Scientist: An arginine stands out on a helix of the target, 6,7-dimethyl-8-ribityllumazine synthase from Thermus thermophilus, and a 74-residue minibinder sits against it.

The target's sequence is MKPKTLSPILTAKGVRLAIAVGRFNERVTKLLLEGALEAYARLGGDPAEVLVAWVPGSFELPLVAKRLAQRPDVDAVVALGAVIRGETPHFEYVAGQAASGLMQAMLQTEKPIVFGVLTTNTPEEAQERAGGKAGNKGAEAVFTAIEMVRLLEAISR

The binder starts as SREEIVERKANAALRKYAAVYSKDREEAVGAFMKARKAFERNGLLEDFEEFFREHGLEDLYRSVLEEAEELARQ

Predicted structure:
Amino acid sequence: MKPKTLSPILTAKGVRLAIAVGRFNERVTKLLLEGALEAYARLGGDPAEVLVAWVPGSFELPLVAKRLAQRPDVDAVVALGAVIRGETPHFEYVAGQAASGLMQAMLQTEKPIVFGVLTTNTPEEAQERAGGKAGNKGAEAVFTAIEMVRLLEAISR
Amino acid sequence: SREEIVERKANAALRKYAAVYSKDREEAVGAFMKARKAFERNGLLEDFEEFFREHGLEDLYRSVLEEAEELARQ
């Protein structure tokens, strides 16, 4: 006998997305945002409807993502940032606190809030994961967000 | 039913594409086109295309076909 597996259809049609994006390392984070918007459009979303909020850096992402998720007209939030070793003395703490804060915001709001923050050792590594041969972390975050919206809908049926 | 089986298998192709896309875009296109060929061989290509149209995924479908053509021209 096989389990009853929930396999929701991965469509962004009717999903209202918001994106919080850090300005720190904006050359990279602009590419993450572009990848996210492209992925959303590919899945049937309208990028012109996306709320985009720029914040100074990854540490500020949890507060803004929570406030975006609290909006009744937002179904999911993607949080984008880039933290590169050597640009701040405690870059691991910044990335870790952003991840922890975003996870707490997601549980508190009960809406998908996806962590799309690059943590890399070099700027070149970050470029490769922002649209290079290693893919685009922003696009990945959108695929995750849409899947989570549809999965939560399936759970509630 | 036939409709439920088609939907499940077309959705599996979509989900496989999405899962691979962020890691290897060419592999994702290849996997998608392989699934499309399987539907075509079974006389279900129109059903496959309707799945994407029905769920607002026509732009994705077209984009993957265009990428596949570009890869073939290399």

How do they meet?

Colleague: That arginine is the target's Arg42, met by the binder's Tyr17, Leu60 and Glu67. Binder helices also cover a target loop from Ser7 to Thr11 and a helix bearing Glu140, Phe143 and Glu147. Every structure and binding effect we discuss is computed, not measured.

Scientist: Each design mutates the best design so far. How would you categorise tryptophan in place of Leu14 with methionine in place of Tyr21?

Colleague: Strongly affinity-reducing, by prediction. In the binder's first helix, Trp14 still lies against target Leu10 and adds a hydrogen bond to its backbone, but Met21 leaves target Phe143 for Arg42. Losing that aromatic pairing may outweigh the new bond.

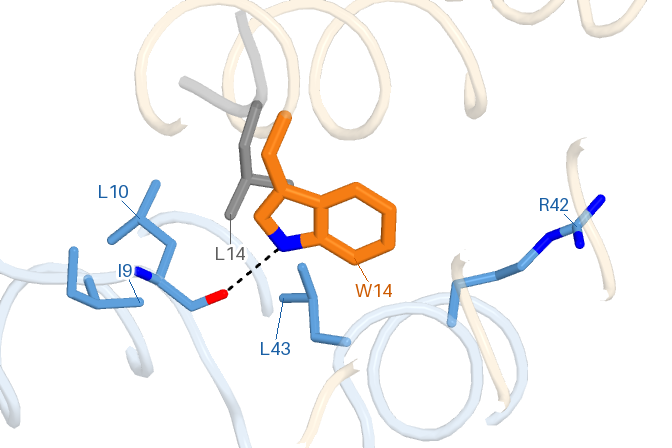
Tryptophan in place of Leu14 near target Leu10 and Leu43, with the old side chain gray, the new orange and target residues blue. Only one of the repeated predictions is pictured each time, with dashes for its possible hydrogen bonds; the text goes by what most predictions agree on, which may be fewer bonds.

Scientist: With isoleucine in place of Lys16 and glycine in place of Asp59, is binding increased, decreased or unchanged?

Colleague: Essentially unchanged in the prediction, so we keep the starting design. Position 16 has no lasting hold on the target either way, and position 59, in the fourth helix, only grazes it. Binder Leu60 gains a backbone hydrogen bond with target Arg42, to no evident benefit.

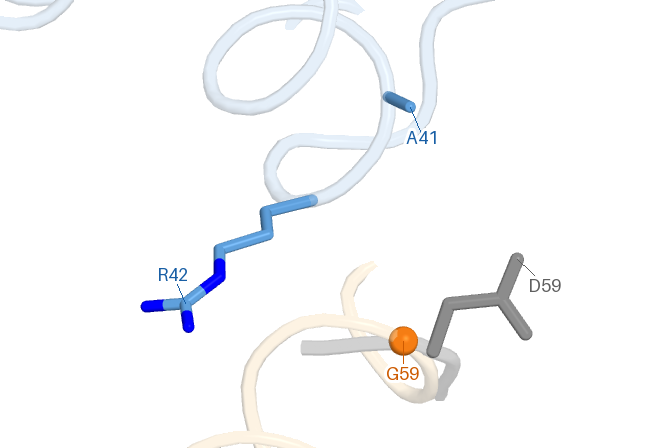
Glycine in place of Asp59, beside target Ala41 and Arg42.

Scientist: Does tyrosine in place of Leu14, with valine in place of Leu57, give better affinity?

Colleague: No, much poorer predicted affinity. Tyr14 bonds to the target's Leu10 backbone and reaches Leu43, while Val57, in the fourth helix, keeps leucine's partners, target Thr11 and Leu43. The contacts alone don't explain the drop.

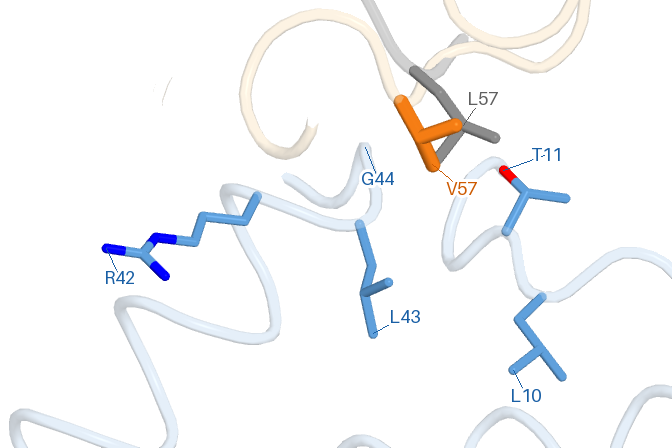
Valine in place of Leu57, near target Thr11 and Leu43.

Scientist: Where do isoleucine in place of His55 and lysine in place of Leu60 fall?

Colleague: They are predicted to be strongly affinity-reducing. Ile55, in the third helix, stays against target Ile9 but loses the backbone hydrogen bond to Thr11. Lys60 hardly reaches target Arg42, where leucine nestled, and putting one positive charge near another may hurt.

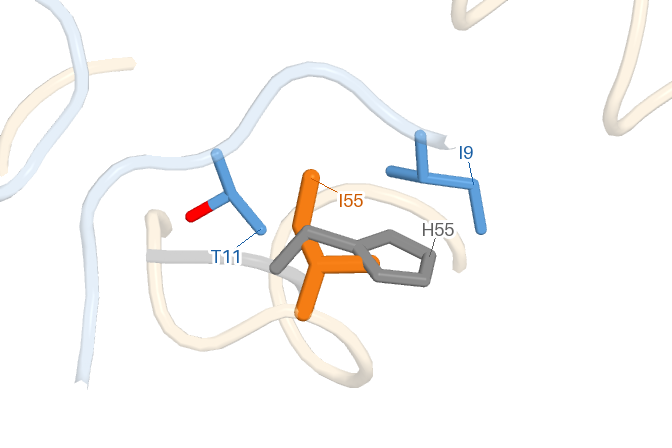
Isoleucine in place of His55, with target Ile9 and Thr11.

Scientist: What happens to binding with threonine in place of Ser22 and asparagine in place of Asp59?

Colleague: Predicted binding increases, making this the best design so far. Ser22, in the first helix, rested on target Glu140; threonine, with its extra methyl group, also reaches Phe143. Asn59 sheds a negative charge and only skims target Ala41 and Arg42. The added packing is a plausible cause, but either mutation could be responsible.

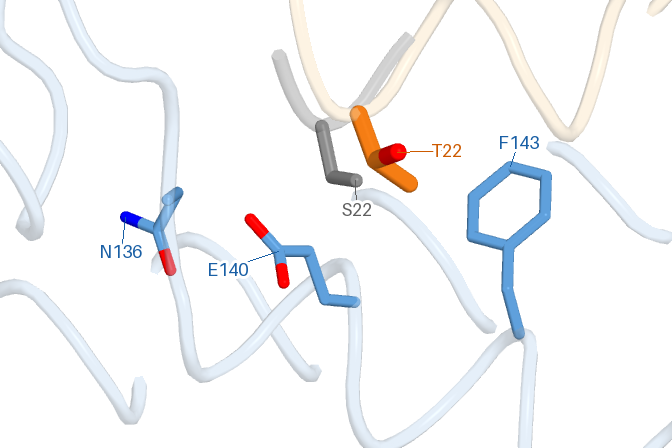
Threonine in place of Ser22, near target Glu140 and Phe143.

Scientist: Do lysine in place of Tyr17 and isoleucine in place of Leu60 improve on that?

Colleague: No, predicted affinity is far poorer. Both original residues leaned on target Arg42, and Tyr17 hydrogen-bonded to it. Lysine might repel that arginine, but this design has no reliable modelled placement, so its contacts are unknown.

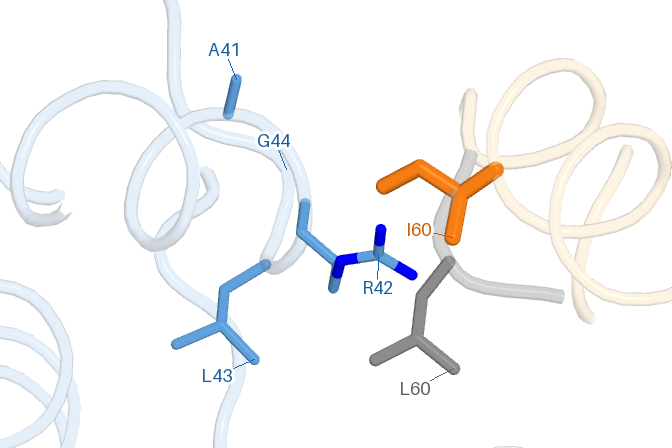
Isoleucine in place of Leu60, laid onto the earlier design's pose near target Arg42 and Leu43.

Scientist: How do you categorise tryptophan in place of Leu14 with tryptophan in place of Ser63?

Colleague: As strongly affinity-reducing in the prediction. Trp14 touches target Leu10 and Leu43 and again bonds to the loop's backbone. In the fourth helix, Trp63 lies against target Arg42, which serine only brushed, while binder Tyr17 loses its bond to that arginine. The large rings may disturb their neighbours.

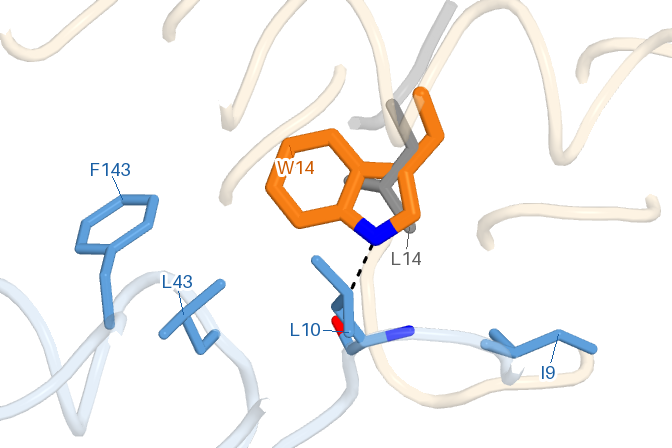
Tryptophan in place of Leu14, among target Leu10, Leu43 and Phe143.

Scientist: Classify the effect of glutamine in place of Arg25 and glutamine in place of Leu60.

Colleague: Predicted binding decreases. Arg25, in the second helix, formed a salt bridge with target Glu38, though close to the like charge of Arg42; glutamine makes no stable contact. Gln60 adds a bond to the target's Ala41 backbone, but binder Tyr21 comes off target Phe143. Either mutation could carry the cost.

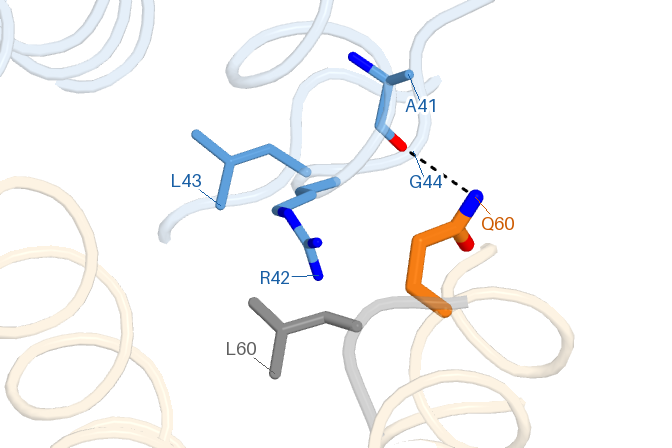
Glutamine in place of Leu60, near target Ala41, Arg42 and Gly44.

Scientist: Is affinity better with tryptophan in place of Gly56 and tyrosine in place of Leu60?

Colleague: No, it is computed to be much poorer. Trp56 rests on target Lys13, which glycine only grazed, and Tyr60 spreads from target Arg42 to Leu43. Binder Tyr21 loses a bond to target Glu38. Gly56 sits in a loop, which may need glycine's backbone freedom.

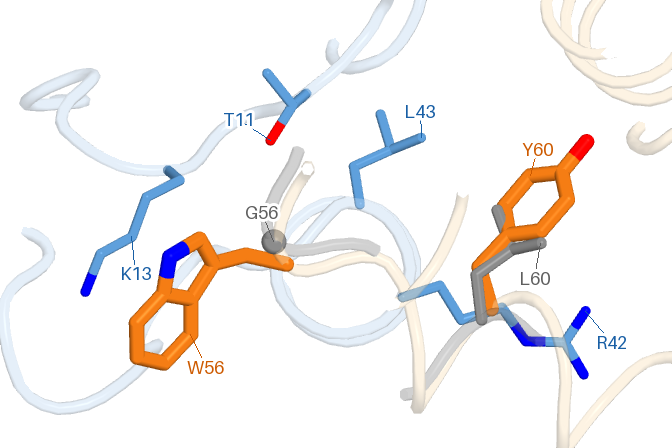
Tryptophan in place of Gly56 and tyrosine in place of Leu60, near target Lys13, Arg42 and Leu43.

Scientist: What category fits lysine in place of Arg15 with arginine in place of Lys23?

Colleague: Affinity-reducing, as modelled. In the first helix, Lys15 keeps the bond to the target's Pro8 backbone and adds one to Ser7, but loses arginine's salt bridge with Glu147 and its contact with Leu10. Position 23 stays peripheral, so I suspect position 15, where arginine's longer reach spans both loop and helix.

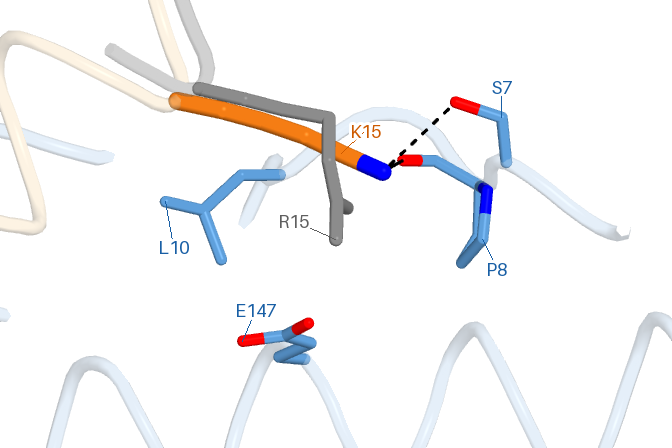
Lysine in place of Arg15, with target Ser7, Pro8, Leu10 and Glu147.

Scientist: How does binding respond to tyrosine in place of Thr22 and tyrosine in place of Leu60?

Colleague: It decreases sharply in the prediction. Tyr22 adds target Ala139 to threonine's partners and Tyr60 stays on target Arg42, but binder Tyr17 and Tyr21 lose their hold on that arginine. The extra bulk may shift the first helix.

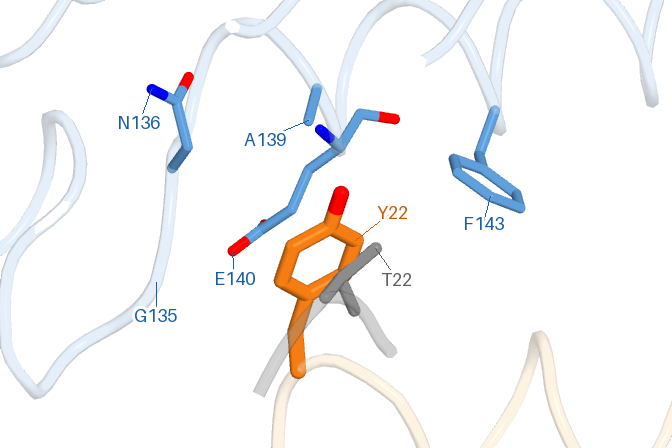
Tyrosine in place of Thr22, near target Ala139, Glu140 and Phe143.

Scientist: Does glutamine in place of Arg25, with tyrosine in place of Ser63, beat the best design so far?

Colleague: No, predicted affinity is about equal, so neither is kept. Gln25 gives up the salt bridge with target Glu38 but also removes a positive charge near Arg42. Tyr63 settles against that arginine as binder Tyr17 and Tyr21 let go of it. Gains and losses may cancel.

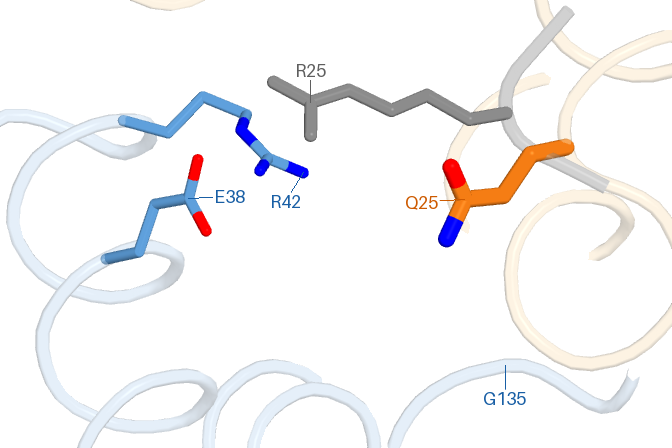
Glutamine in place of Arg25, with target Glu38, Arg42 and Gly135.

Scientist: Categorise isoleucine in place of Asn11 with leucine in place of His55.

Colleague: Predicted to be affinity-reducing. In the first helix, Ile11 still touches target Ile9 but cannot make asparagine's side-chain bond to the Ser7 backbone. Leu55 keeps the backbone bond to target Thr11 yet leaves Ile9. Binder Arg15 also loses its salt bridge, so the grip around this loop seems to loosen.

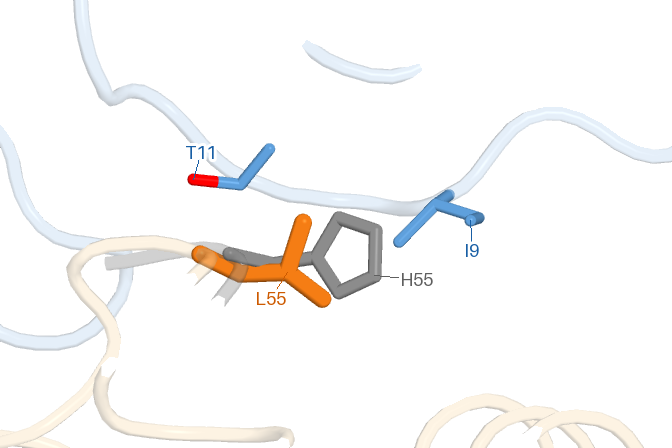
Leucine in place of His55, beside target Ile9 and Thr11.

Scientist: Does binding rise, fall or hold with phenylalanine in place of Asn11 and asparagine in place of Thr22?

Colleague: Predicted binding falls steeply. Phe11 likewise keeps target Ile9 and forfeits the Ser7 bond. Asn22 leaves target Glu140 and Phe143 for Gly135 and the Asn136 backbone, and binder Arg15 loses its bond to target Pro8. Both ends of the first helix's contact patch appear weakened.

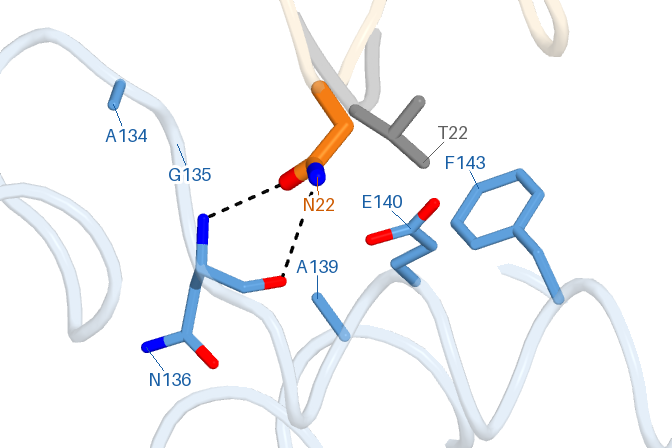
Asparagine in place of Thr22, near target Gly135, Asn136 and Phe143.

Scientist: Do serine in place of Ala18 and alanine in place of Ser63 give better affinity?

Colleague: Yes, better predicted affinity, and this becomes the best design so far. Ser18, in the first helix, sits against target Phe143 as alanine did, and Ala63 remains at the fringe of target Arg42. The contacts don't reveal why. Alanine generally stabilises helices better than serine, which might help at 63, but neither mutation appears alone.

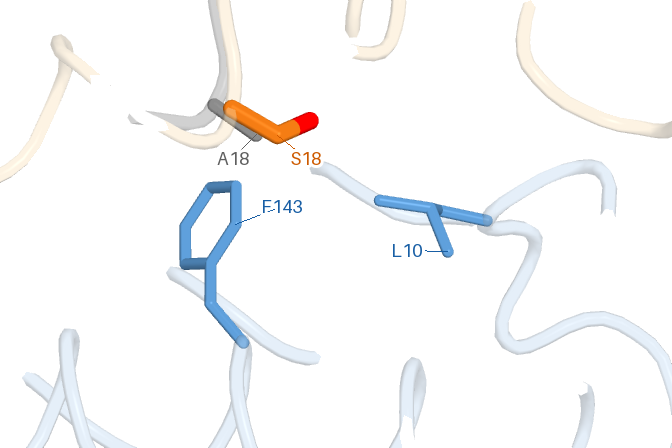
Serine in place of Ala18, near target Leu10 and Phe143.

Scientist: How would you class phenylalanine in place of Ser18 with phenylalanine in place of Leu57?

Colleague: Strongly affinity-reducing, by prediction. Phe18 extends beyond target Phe143 to Arg42 and Leu43, and Phe57 adds target Ile9 and Leu10. Meanwhile binder Leu14 loses target Leu10, and binder Thr22 loses target Glu140. The rings seem to displace existing contacts.

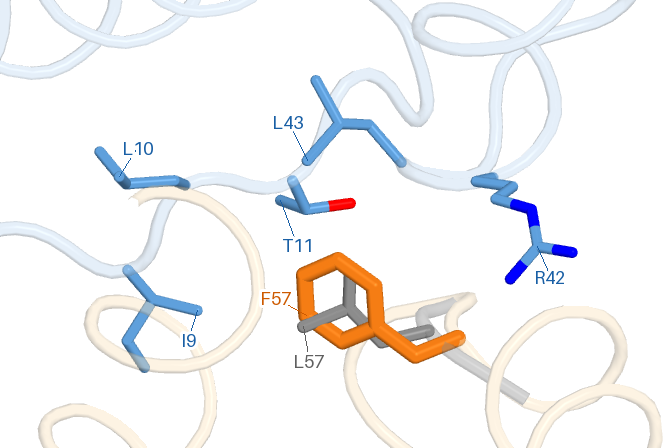
Phenylalanine in place of Leu57, among target Ile9, Leu10, Thr11 and Leu43.

Scientist: What is the effect on binding of glutamine in place of Glu54 and glutamine in place of Glu67?

Colleague: A predicted decrease. Position 54, in the third helix, only brushes target Lys13 either way. Glu67, in the fourth, formed a salt bridge with target Arg42, which neutral glutamine scarcely contacts. That lost charge pair is the likelier cause.

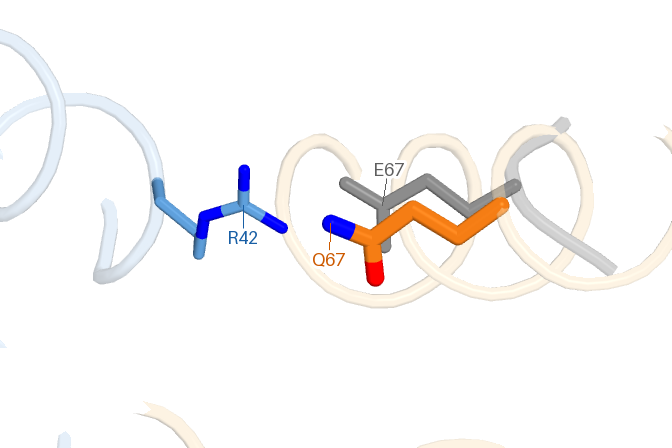
Glutamine in place of Glu67, beside target Arg42.

Scientist: Does serine in place of Asn11, with phenylalanine in place of Leu57, improve affinity?

Colleague: No, predicted affinity is far poorer. The shorter Ser11 loses the bond to the target's Ser7 backbone and only skims Ile9. Phe57 again reaches target Leu10 while binder Leu14 loses it, suggesting that they compete for space.

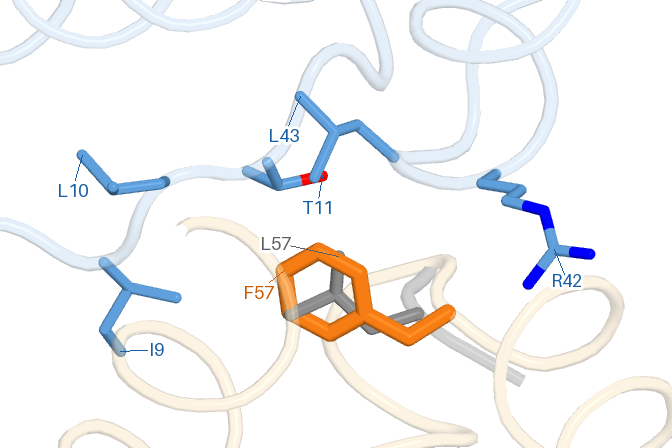
Phenylalanine in place of Leu57, with target Ile9, Leu10, Thr11 and Leu43.

Scientist: Which design comes out best overall?

Colleague: The one carrying Ser18, Thr22, Asn59 and Ala63. Its predicted binding is far better than the starting design's, and its interface is modelled with confidence.

Its sequence is SREEIVERKANAALRKYSAVYTKDREEAVGAFMKARKAFERNGLLEDFEEFFREHGLENLYRAVLEEAEELARQ

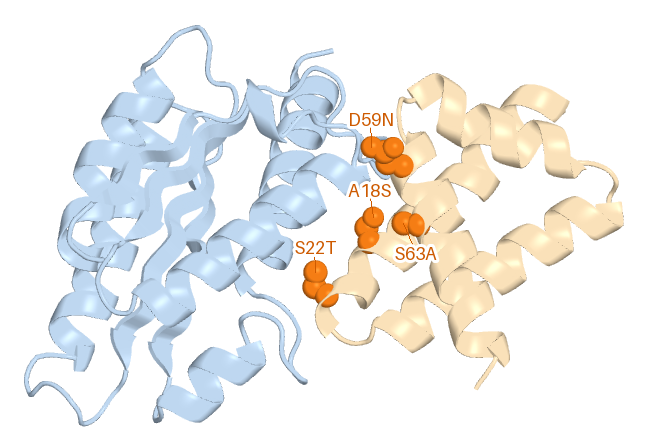
The final complex, with the target pale blue, the binder pale orange and side chains that differ from the start as orange spheres.

Scientist: So what does this target want from a binder?

Colleague: Along the target's Ser7 to Thr11 loop, the predictions favor backbone hydrogen bonds from binder Asn11, Arg15 and His55, with Arg15 also pairing with target Glu147. Binder Leu14, Phe51 and Leu57 supply hydrophobic packing there. Against target Phe143, they favor a small residue at binder position 18, tyrosine at 21 and threonine at 22. Around target Arg42, they favor hydrogen bonds from binder Tyr17 and Tyr21, packing from Asn59 and Leu60, and a negative charge at 67.

They argue against large rings at binder positions 14, 18, 22, 56, 57 and 60, lysine near target Arg42, and giving up the bonds of Asn11, Arg15 or Glu67. Because the mutations come in pairs, each preference is an inference, but overall the predictions favor small adjustments that preserve existing contacts over added bulk.